Biochemist: The target is a putative transcriptional regulator from Enterobacteriaceae.

Target sequence: MYLDTSNVQSLKEKLLLCAVNEFAEYGYEGARVDNIVKAAGCSKQTVYHHFGNKENLFIEVLEYTWNDIRQKEKALDFSDLPPQKAIEKIIDFTWDYYIANPWFLKIVHSENQSKGVHYAKSQVS

Starting minibinder: MTLREEMRELAKEFMDEAEEKGLSGARSIFVDLEKLPKLSPTMEEAKEAFAVLKQALKEEQAKRAAQ

Structure prediction before any mutation:
């Protein structure tokens, strides 16, 4: 279990976070929609209504994944730092992020095994 | 090329960019760092790559300070 899903307000967001946990644990190929819906407390029909299929669900998981780190990167402030110290801050931030969010690397690794097909379809830009 | 050799080259590139372009050069390394997870199949490999990179950066900084 990587992400806590107990405080989300919408069923779609809950499904998305449950999907993050399933894909991070088992990879794209090993992940099962059955486990996702059991964790979210809903039916397969609800997943298909919101996301269409497993591939589209994974595309939305990829978008969530990259948006999370990029929003936190944008929040970093370098305005009073010499360039050498900015490098140190960037490296330390990235390392700390990976340690705090082990699901991130597992999701990115799952996409690498698919040779990037899902990322290209996600239009993460 | 070994992981240690790759990280030493990357550390030199980061330092060169920062010295040449200042803060703008330092900020551009986010792009290169986002590529490391894609090249490292496991969490443990990613952790090793970052540990080696941090050490390579410390060594490069020390070399330049000693000039």
């Amino acid at each position: 279990m990587y992400l806590d899903t107990s405080n989300v307000q919408s069923l779609k967001e809950k499904l998305l976070l449950c999907a993050v946990n399933e894909f991070a644990e088992y990879g794209y190929e090993g992940a099962r929609v059955d486990n996702i819906v059991k964790a979210a407390g809903c039916s397969k029909q609800t997943v298909y209504h919101h996301f269409g299929n497993k591939e589209n669900l994974f595309i939305e998981v990829l978008e969530y994944t990259w948006n999370d780190i990029r929003q936190k990167e944008k929040a970093l402030d370098f305005s009073d730092l010499p360039p050498q110290k900015a490098i140190e801050k960037i490296i330390d931030f990235t390392w700390d992020y990976y340690i705090a969010n082990p699901w991130f690397l597992k999701i990115v690794h799952s996409e690498n095994q698919s040779k990037g097909v899902h990322y290209a379809k996600s239009q993460v830009s | 090329m070994t992981l240690r050799e790759e990280m030493r080259e990357l550390a030199k590139e980061f330092m060169d960019e920062a010295e040449e372009k200042g803060l703008s050069g330092a900020r551009s390394i986010f792009v290169d760092l986002e590529k490391l997870p894609k090249l490292s199949p496991t969490m443990e490999e990613a952790k090793e790559a970052f540990a080696v990179l941090k050490q390579a950066l410390k060594e490069e900084q020390a070399k330049r300070a000693a000039q």

Structural biologist: All structures, and all effects of substitutions on binding, are computed rather than measured.

Biochemist: What does p.Leu39Asp do to the binder?

Structural biologist: Leu39, in helix 2, only grazes target Asn112. The variant shows a large predicted loss against the starting design, our template. No reliable binding mode emerges, perhaps because a charge here disturbs the binder's own packing.

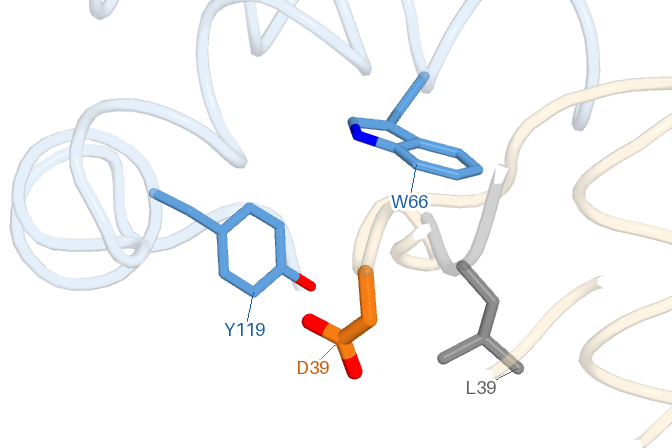
Binder p.Leu39Asp with target Trp66 and Tyr119; close-ups show the old side chain gray, the new one orange and target residues blue. Here and below, any dashes link polar atoms that lie close in one sampled model; only those that persist from model to model count as bonds in the text.

Biochemist: How about p.Pro41Ser with p.Leu57Gln?

Structural biologist: Loop residue Pro41 makes a backbone hydrogen bond to target His109, and Leu57 in helix 3 rests on target Ile87. A large loss is predicted, with no dependable placement of the binder. A looser loop or a weakened hydrophobic contact could be responsible.

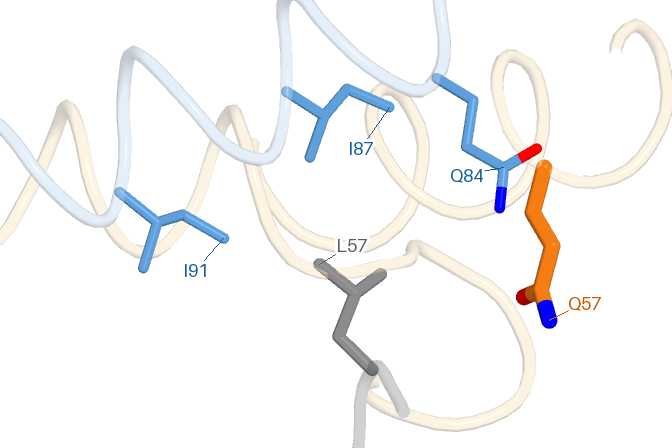
Binder p.Leu57Gln with target Gln84, Ile87 and Ile91.

Biochemist: And p.Phe50Tyr with p.Lys54Arg?

Structural biologist: Both sit in helix 3. Phe50 lies against target Thr94, Trp95 and Tyr98, while Lys54 touches target Ile91 and forms a salt bridge with Asp92. The pair brings a large predicted loss. The complex is uncertain, but the added hydroxyl or broader charged group may fit poorly.

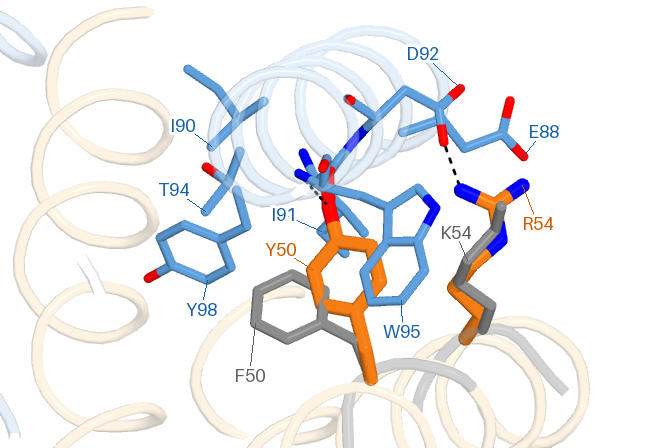
Binder p.Phe50Tyr and p.Lys54Arg with target Ile91, Asp92, Trp95 and Tyr98.

Biochemist: What happens with p.Arg4Glu and p.Pro41Glu?

Structural biologist: Arg4 in helix 1 has no lasting target contact, and Pro41 has its backbone bond to target His109. This is a predicted loss. Glu41 only brushes that histidine, the binder shifts, and helix 1 loses contacts. Proline's rigidity may matter, though neither substitution is isolated.

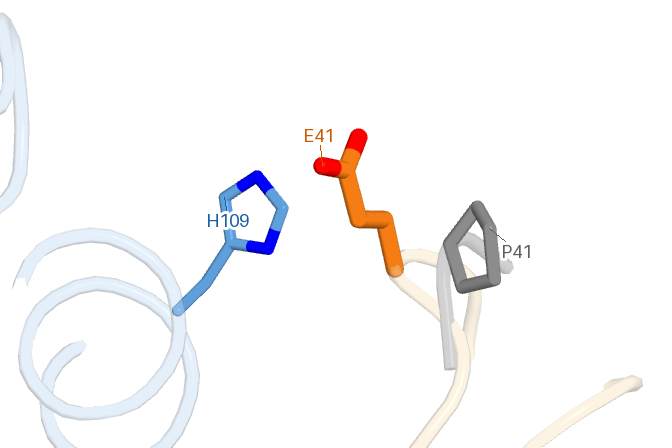
Binder p.Pro41Glu with target His109.

Biochemist: What about p.Lys47Val with p.Lys54Asn?

Structural biologist: Lys47 in helix 3 leans on target Trp95, and Lys54 meets target Ile91 and Asp92. The predicted loss is large, and no convincing complex forms. Shorter, uncharged side chains probably sacrifice both reach and the salt bridge.

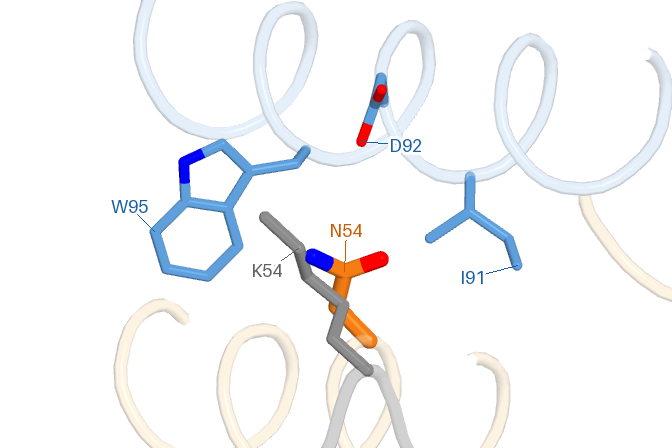
Binder p.Lys54Asn with target Ile91, Asp92 and Trp95.

Biochemist: How does p.Phe14Val fare?

Structural biologist: Phe14 in helix 1 skims target Ile87 and Ile91. Predicted binding is essentially unchanged, so the template stays. Val14 settles against target Ile87 as the binder shifts, and new helix 2 contacts may offset those lost from helix 1.

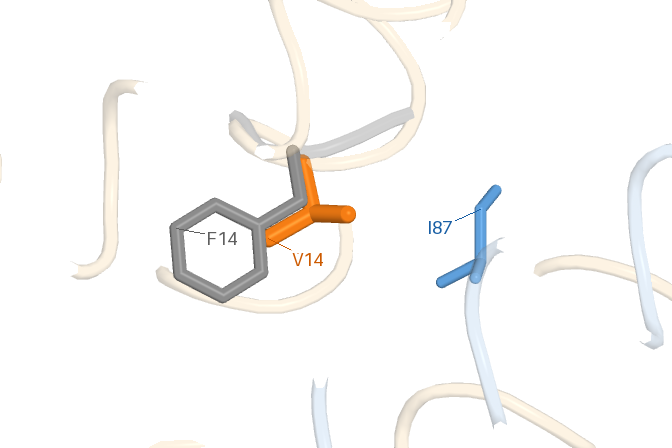
Binder p.Phe14Val with target Ile87.

Biochemist: And p.Ala18Leu with p.Gln61Arg?

Structural biologist: Ala18 in helix 1 contacts target Pro83 and Ile87; Gln61 in helix 3 hardly reaches target Gln84 and Glu88. The prediction is about level with the template. In a shifted complex, Leu18 only grazes target Ile87 while Arg61 lies against target Gln84 and Ile87, plausibly an even trade.

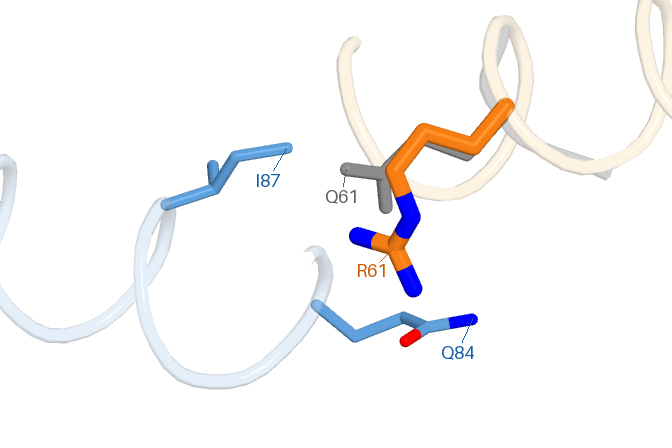
Binder p.Gln61Arg with target Gln84 and Ile87.

Biochemist: What comes of p.Phe30Tyr with p.Phe50Thr?

Structural biologist: Phe30 in helix 2 nestles among target Glu73, Leu76, Phe78, Ile90 and Phe93; Phe50 covers target Thr94, Trp95 and Tyr98. A loss is predicted. Tyr30 moves toward target Trp66 and Ile69, Thr50 hydrogen-bonds to target Trp95, and binder Glu34 loses its salt bridge to target Arg70. The new polar contacts apparently cannot replace the original fit.

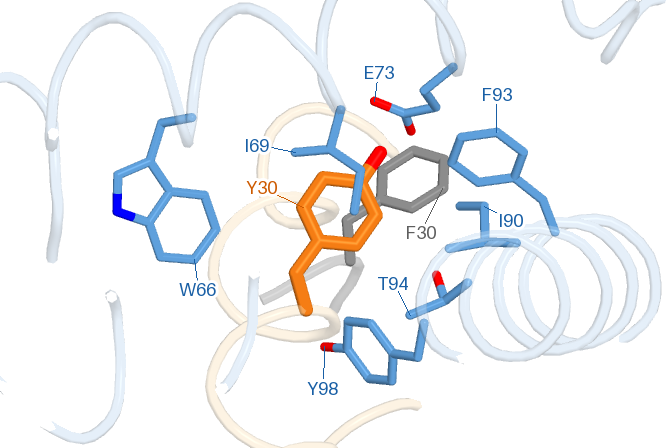
Binder p.Phe30Tyr with target Trp66, Ile69, Glu73, Thr94 and Tyr98.

Biochemist: How about p.Leu23Arg with p.Phe50Gln?

Structural biologist: Leu23 in helix 2 touches target Phe78, and Phe50 sits on the patch around target Trp95. The result is a predicted loss. The binder has no trustworthy placement, possibly because two hydrophobic contact residues turn polar at once.

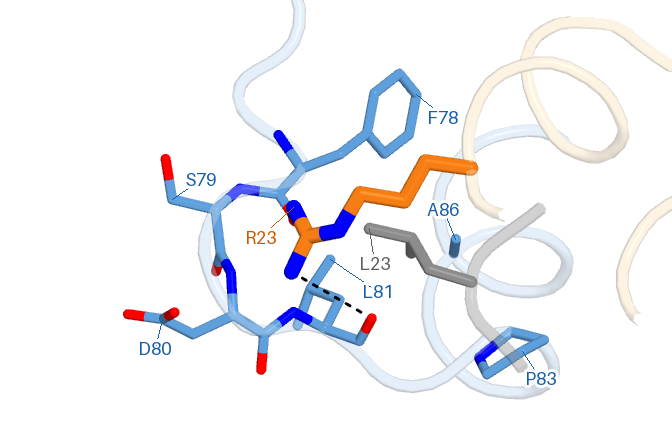
Binder p.Leu23Arg with target Phe78, Pro83 and Ala86.

Biochemist: And p.Arg27Glu with p.Ser40Ala?

Structural biologist: Arg27 in helix 2 rests on target Phe78, and loop residue Ser40 brushes target His109. This gives a predicted gain and becomes the template. Neither new residue holds a target contact, but binder Ala26, Pro37 and Pro41 now pack against target Phe78, Val108 and His109, respectively. Binder Glu34 also sits less close to target Glu73, a like charge. The benefit seems indirect and could come from either substitution.

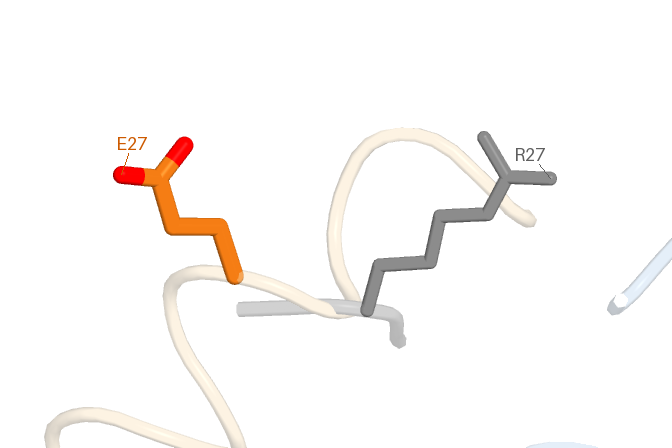
Binder p.Arg27Glu, with no target residue near enough to draw.

Biochemist: On that template, what do p.Leu23Ile and p.Phe50Thr do?

Structural biologist: Leu23 meets target Phe78, and Phe50 now spans target Ile91, Thr94, Trp95 and Tyr98. A large predicted loss follows. The binder shifts, and Ile23 adds target Ala86 and Ile90, but Thr50 scarcely reaches target Ile91 and Trp95. Losing the aromatic ring is a plausible cause.

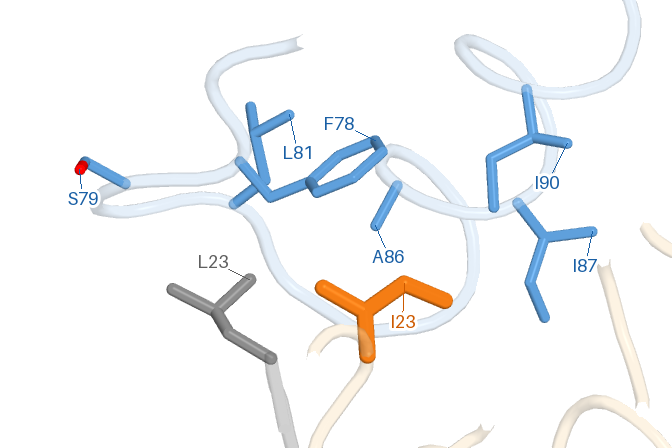
Binder p.Leu23Ile with target Phe78, Ala86 and Ile90.

Biochemist: What about p.Lys47Met?

Structural biologist: Lys47 lies along target Trp95. Replacing it produces a large predicted loss. Met47 keeps that contact and adds target Tyr98 and Ile99, yet binder Met43 loses target Trp95 and Ile99. The methionines may compete for one surface, or the positive charge may matter.

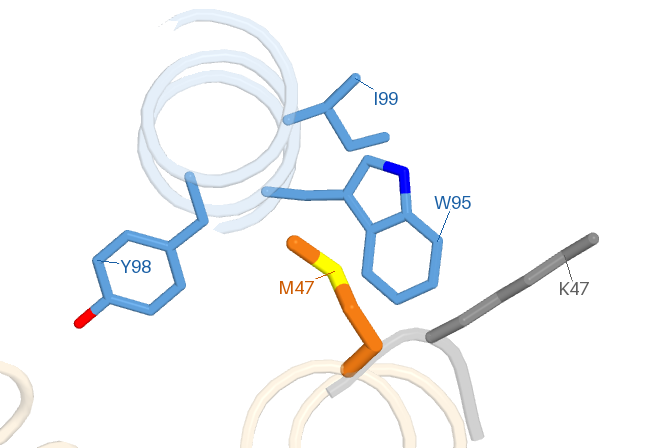
Binder p.Lys47Met with target Trp95, Tyr98 and Ile99.

Biochemist: And p.Leu23Tyr with p.Pro41His?

Structural biologist: Leu23 contacts target Phe78, and Pro41 contacts target His109. The variant comes out as a predicted loss. Both new residues keep those partners, so the contacts do not explain it.

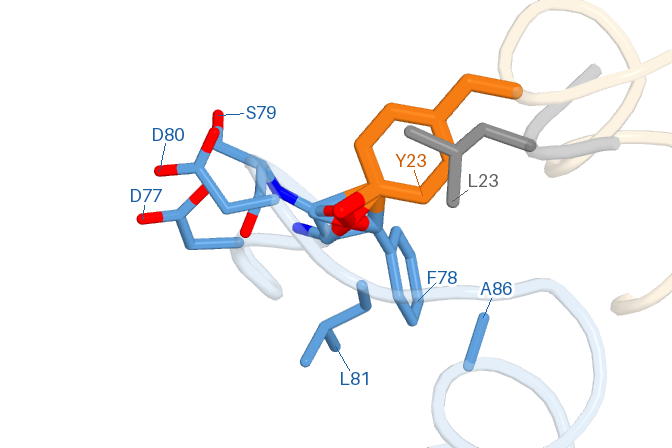
Binder p.Leu23Tyr with target Phe78, Leu81 and Ala86.

Biochemist: How does p.Leu39Ile fare?

Structural biologist: Leu39 has no persistent target contact in this template. A gain is predicted, and the substitution is carried forward. Ile39 also stays off the target, while binder Leu57 picks up target Gln84. Given the aspartate result, this position may support the binder's fold through hydrophobic packing.

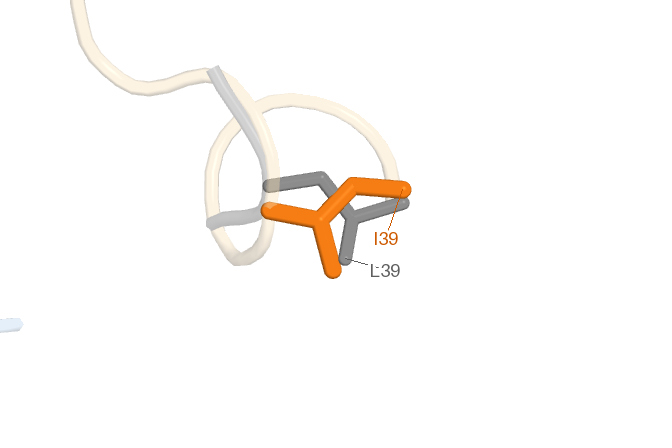
Binder p.Leu39Ile, with no target residue within drawing range.

Biochemist: What happens with p.Phe14Val and p.Lys47Arg?

Structural biologist: Here Phe14 touches target Ile87, and Lys47 touches target Trp95. The pair yields a predicted gain, and both join the template. Each keeps its partner; binder Ala26 gains target Pro83 and Ile87, and binder Glu27 gains target Phe78, while helix 1 sheds contacts. Arginine may suit the tryptophan ring, but Val14 alone is neutral on a different template, so the credit remains uncertain.

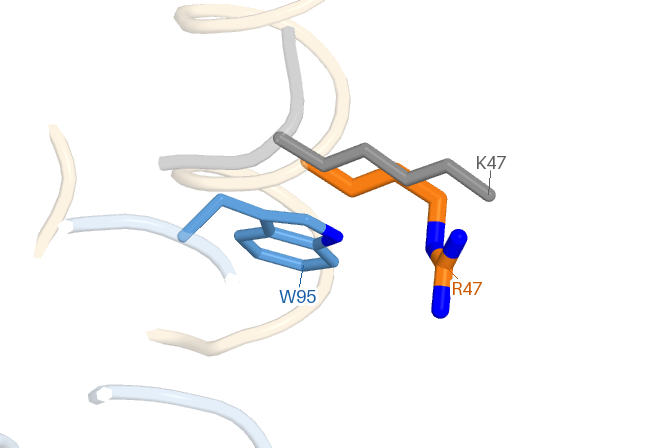
Binder p.Lys47Arg with target Trp95.

Biochemist: And p.Phe30Lys with p.Leu53Met?

Structural biologist: Phe30 sits among target Glu73, Leu76, Phe78 and Ile90, and Leu53 in helix 3 meets target Ile91. The prediction is a loss. Met53 keeps its partner, but Lys30 finds no stable contact and the binder shifts. Lysine probably suits this largely hydrophobic patch poorly.

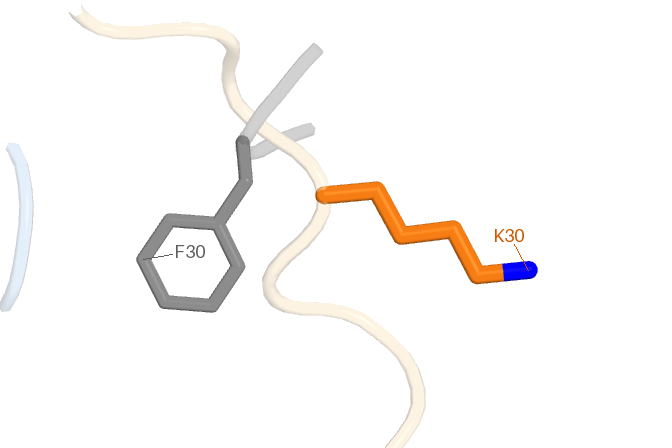
Binder p.Phe30Lys, with no target residue close enough to show.

Biochemist: What does p.Met43Ser do?

Structural biologist: Met43 in helix 3 reaches target Trp95, Tyr98, Ile99 and Leu105. This substitution alone causes a large predicted loss, leaving the binder's position unresolved. Serine is probably too small and polar to cover that surface.

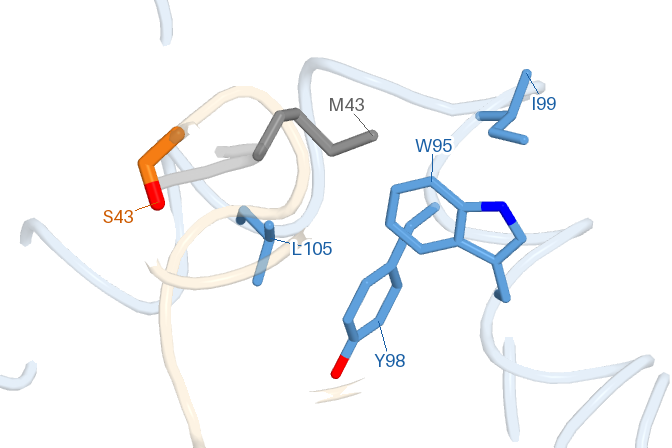
Binder p.Met43Ser with target Trp95, Tyr98, Ile99 and Leu105.

Biochemist: How about p.Phe30Tyr with p.Pro37Val?

Structural biologist: Phe30 occupies the patch around target Phe78, and Pro37 in helix 2 rests on target Leu105 and Val108. Together the substitutions give a large predicted loss. Val37 retains both partners, but the binder shifts and Tyr30 keeps only target Glu73. Burying a hydroxyl may be costly, and removing proline could also alter the helix.

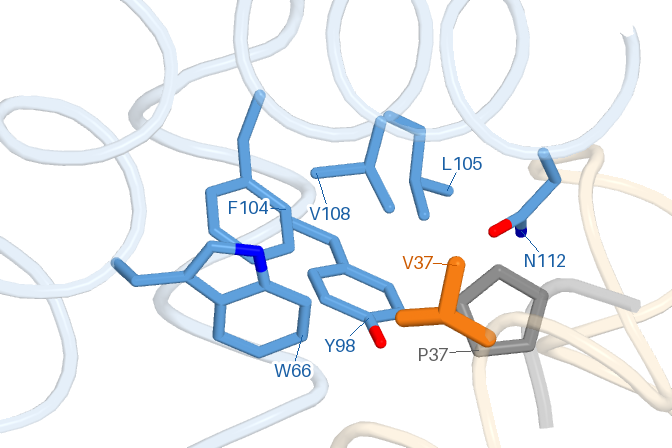
Binder p.Pro37Val with target Leu105 and Val108.

Biochemist: And p.Leu23Val?

Structural biologist: Leu23 leans on target Phe78. Predicted binding holds about steady, and the template is retained. Val23 touches target Phe78 and Pro83, suggesting that a smaller hydrophobic residue suffices.

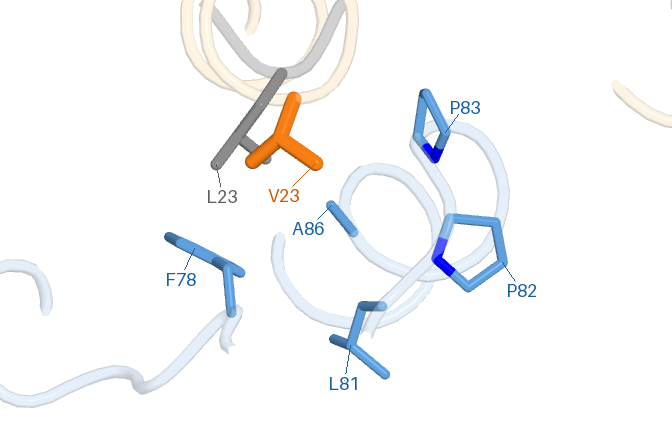
Binder p.Leu23Val with target Phe78 and Pro83.

Biochemist: Which design is best overall?

Structural biologist: The one carrying p.Phe14Val, p.Arg27Glu, p.Leu39Ile, p.Ser40Ala and p.Lys47Arg. It shows a large predicted gain over the start, with a confidently modelled interface.

Final sequence: MTLREEMRELAKEVMDEAEEKGLSGAESIFVDLEKLPKIAPTMEEAREAFAVLKQALKEEQAKRAAQ

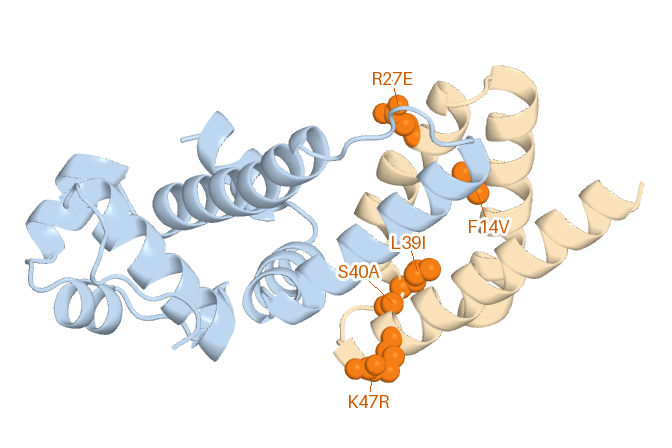
The final complex, with the target pale blue, the binder pale orange and side chains that differ from the start as orange spheres.

Biochemist: What does this target want from a binder?

Structural biologist: The predictions favor a hydrophobic face on binder helices 2 and 3: Phe30 against target Leu76, Phe78 and Ile90, with Met43 and Phe50 around target Trp95 and Tyr98. The case for a long nonpolar side chain at 43 is the most direct, since both phenylalanines change only in paired substitutions.

Beside that face, they favor long positive side chains, with Arg47 on target Trp95 and Lys54 paired with target Asp92. The best design also keeps Glu34 bridged to target Arg70, Leu57 on target Ile87, and prolines at 37 and 41. Binder positions 14 and 23 tolerate valine. Residues off the interface count too, with isoleucine preferred at 39.

They argue against aspartate at 39, serine at 43, methionine at 47 and, less directly, polar replacements for Phe30 or Phe50, even tyrosine. Extra contacts at one position can accompany a predicted loss when neighbouring residues give up theirs.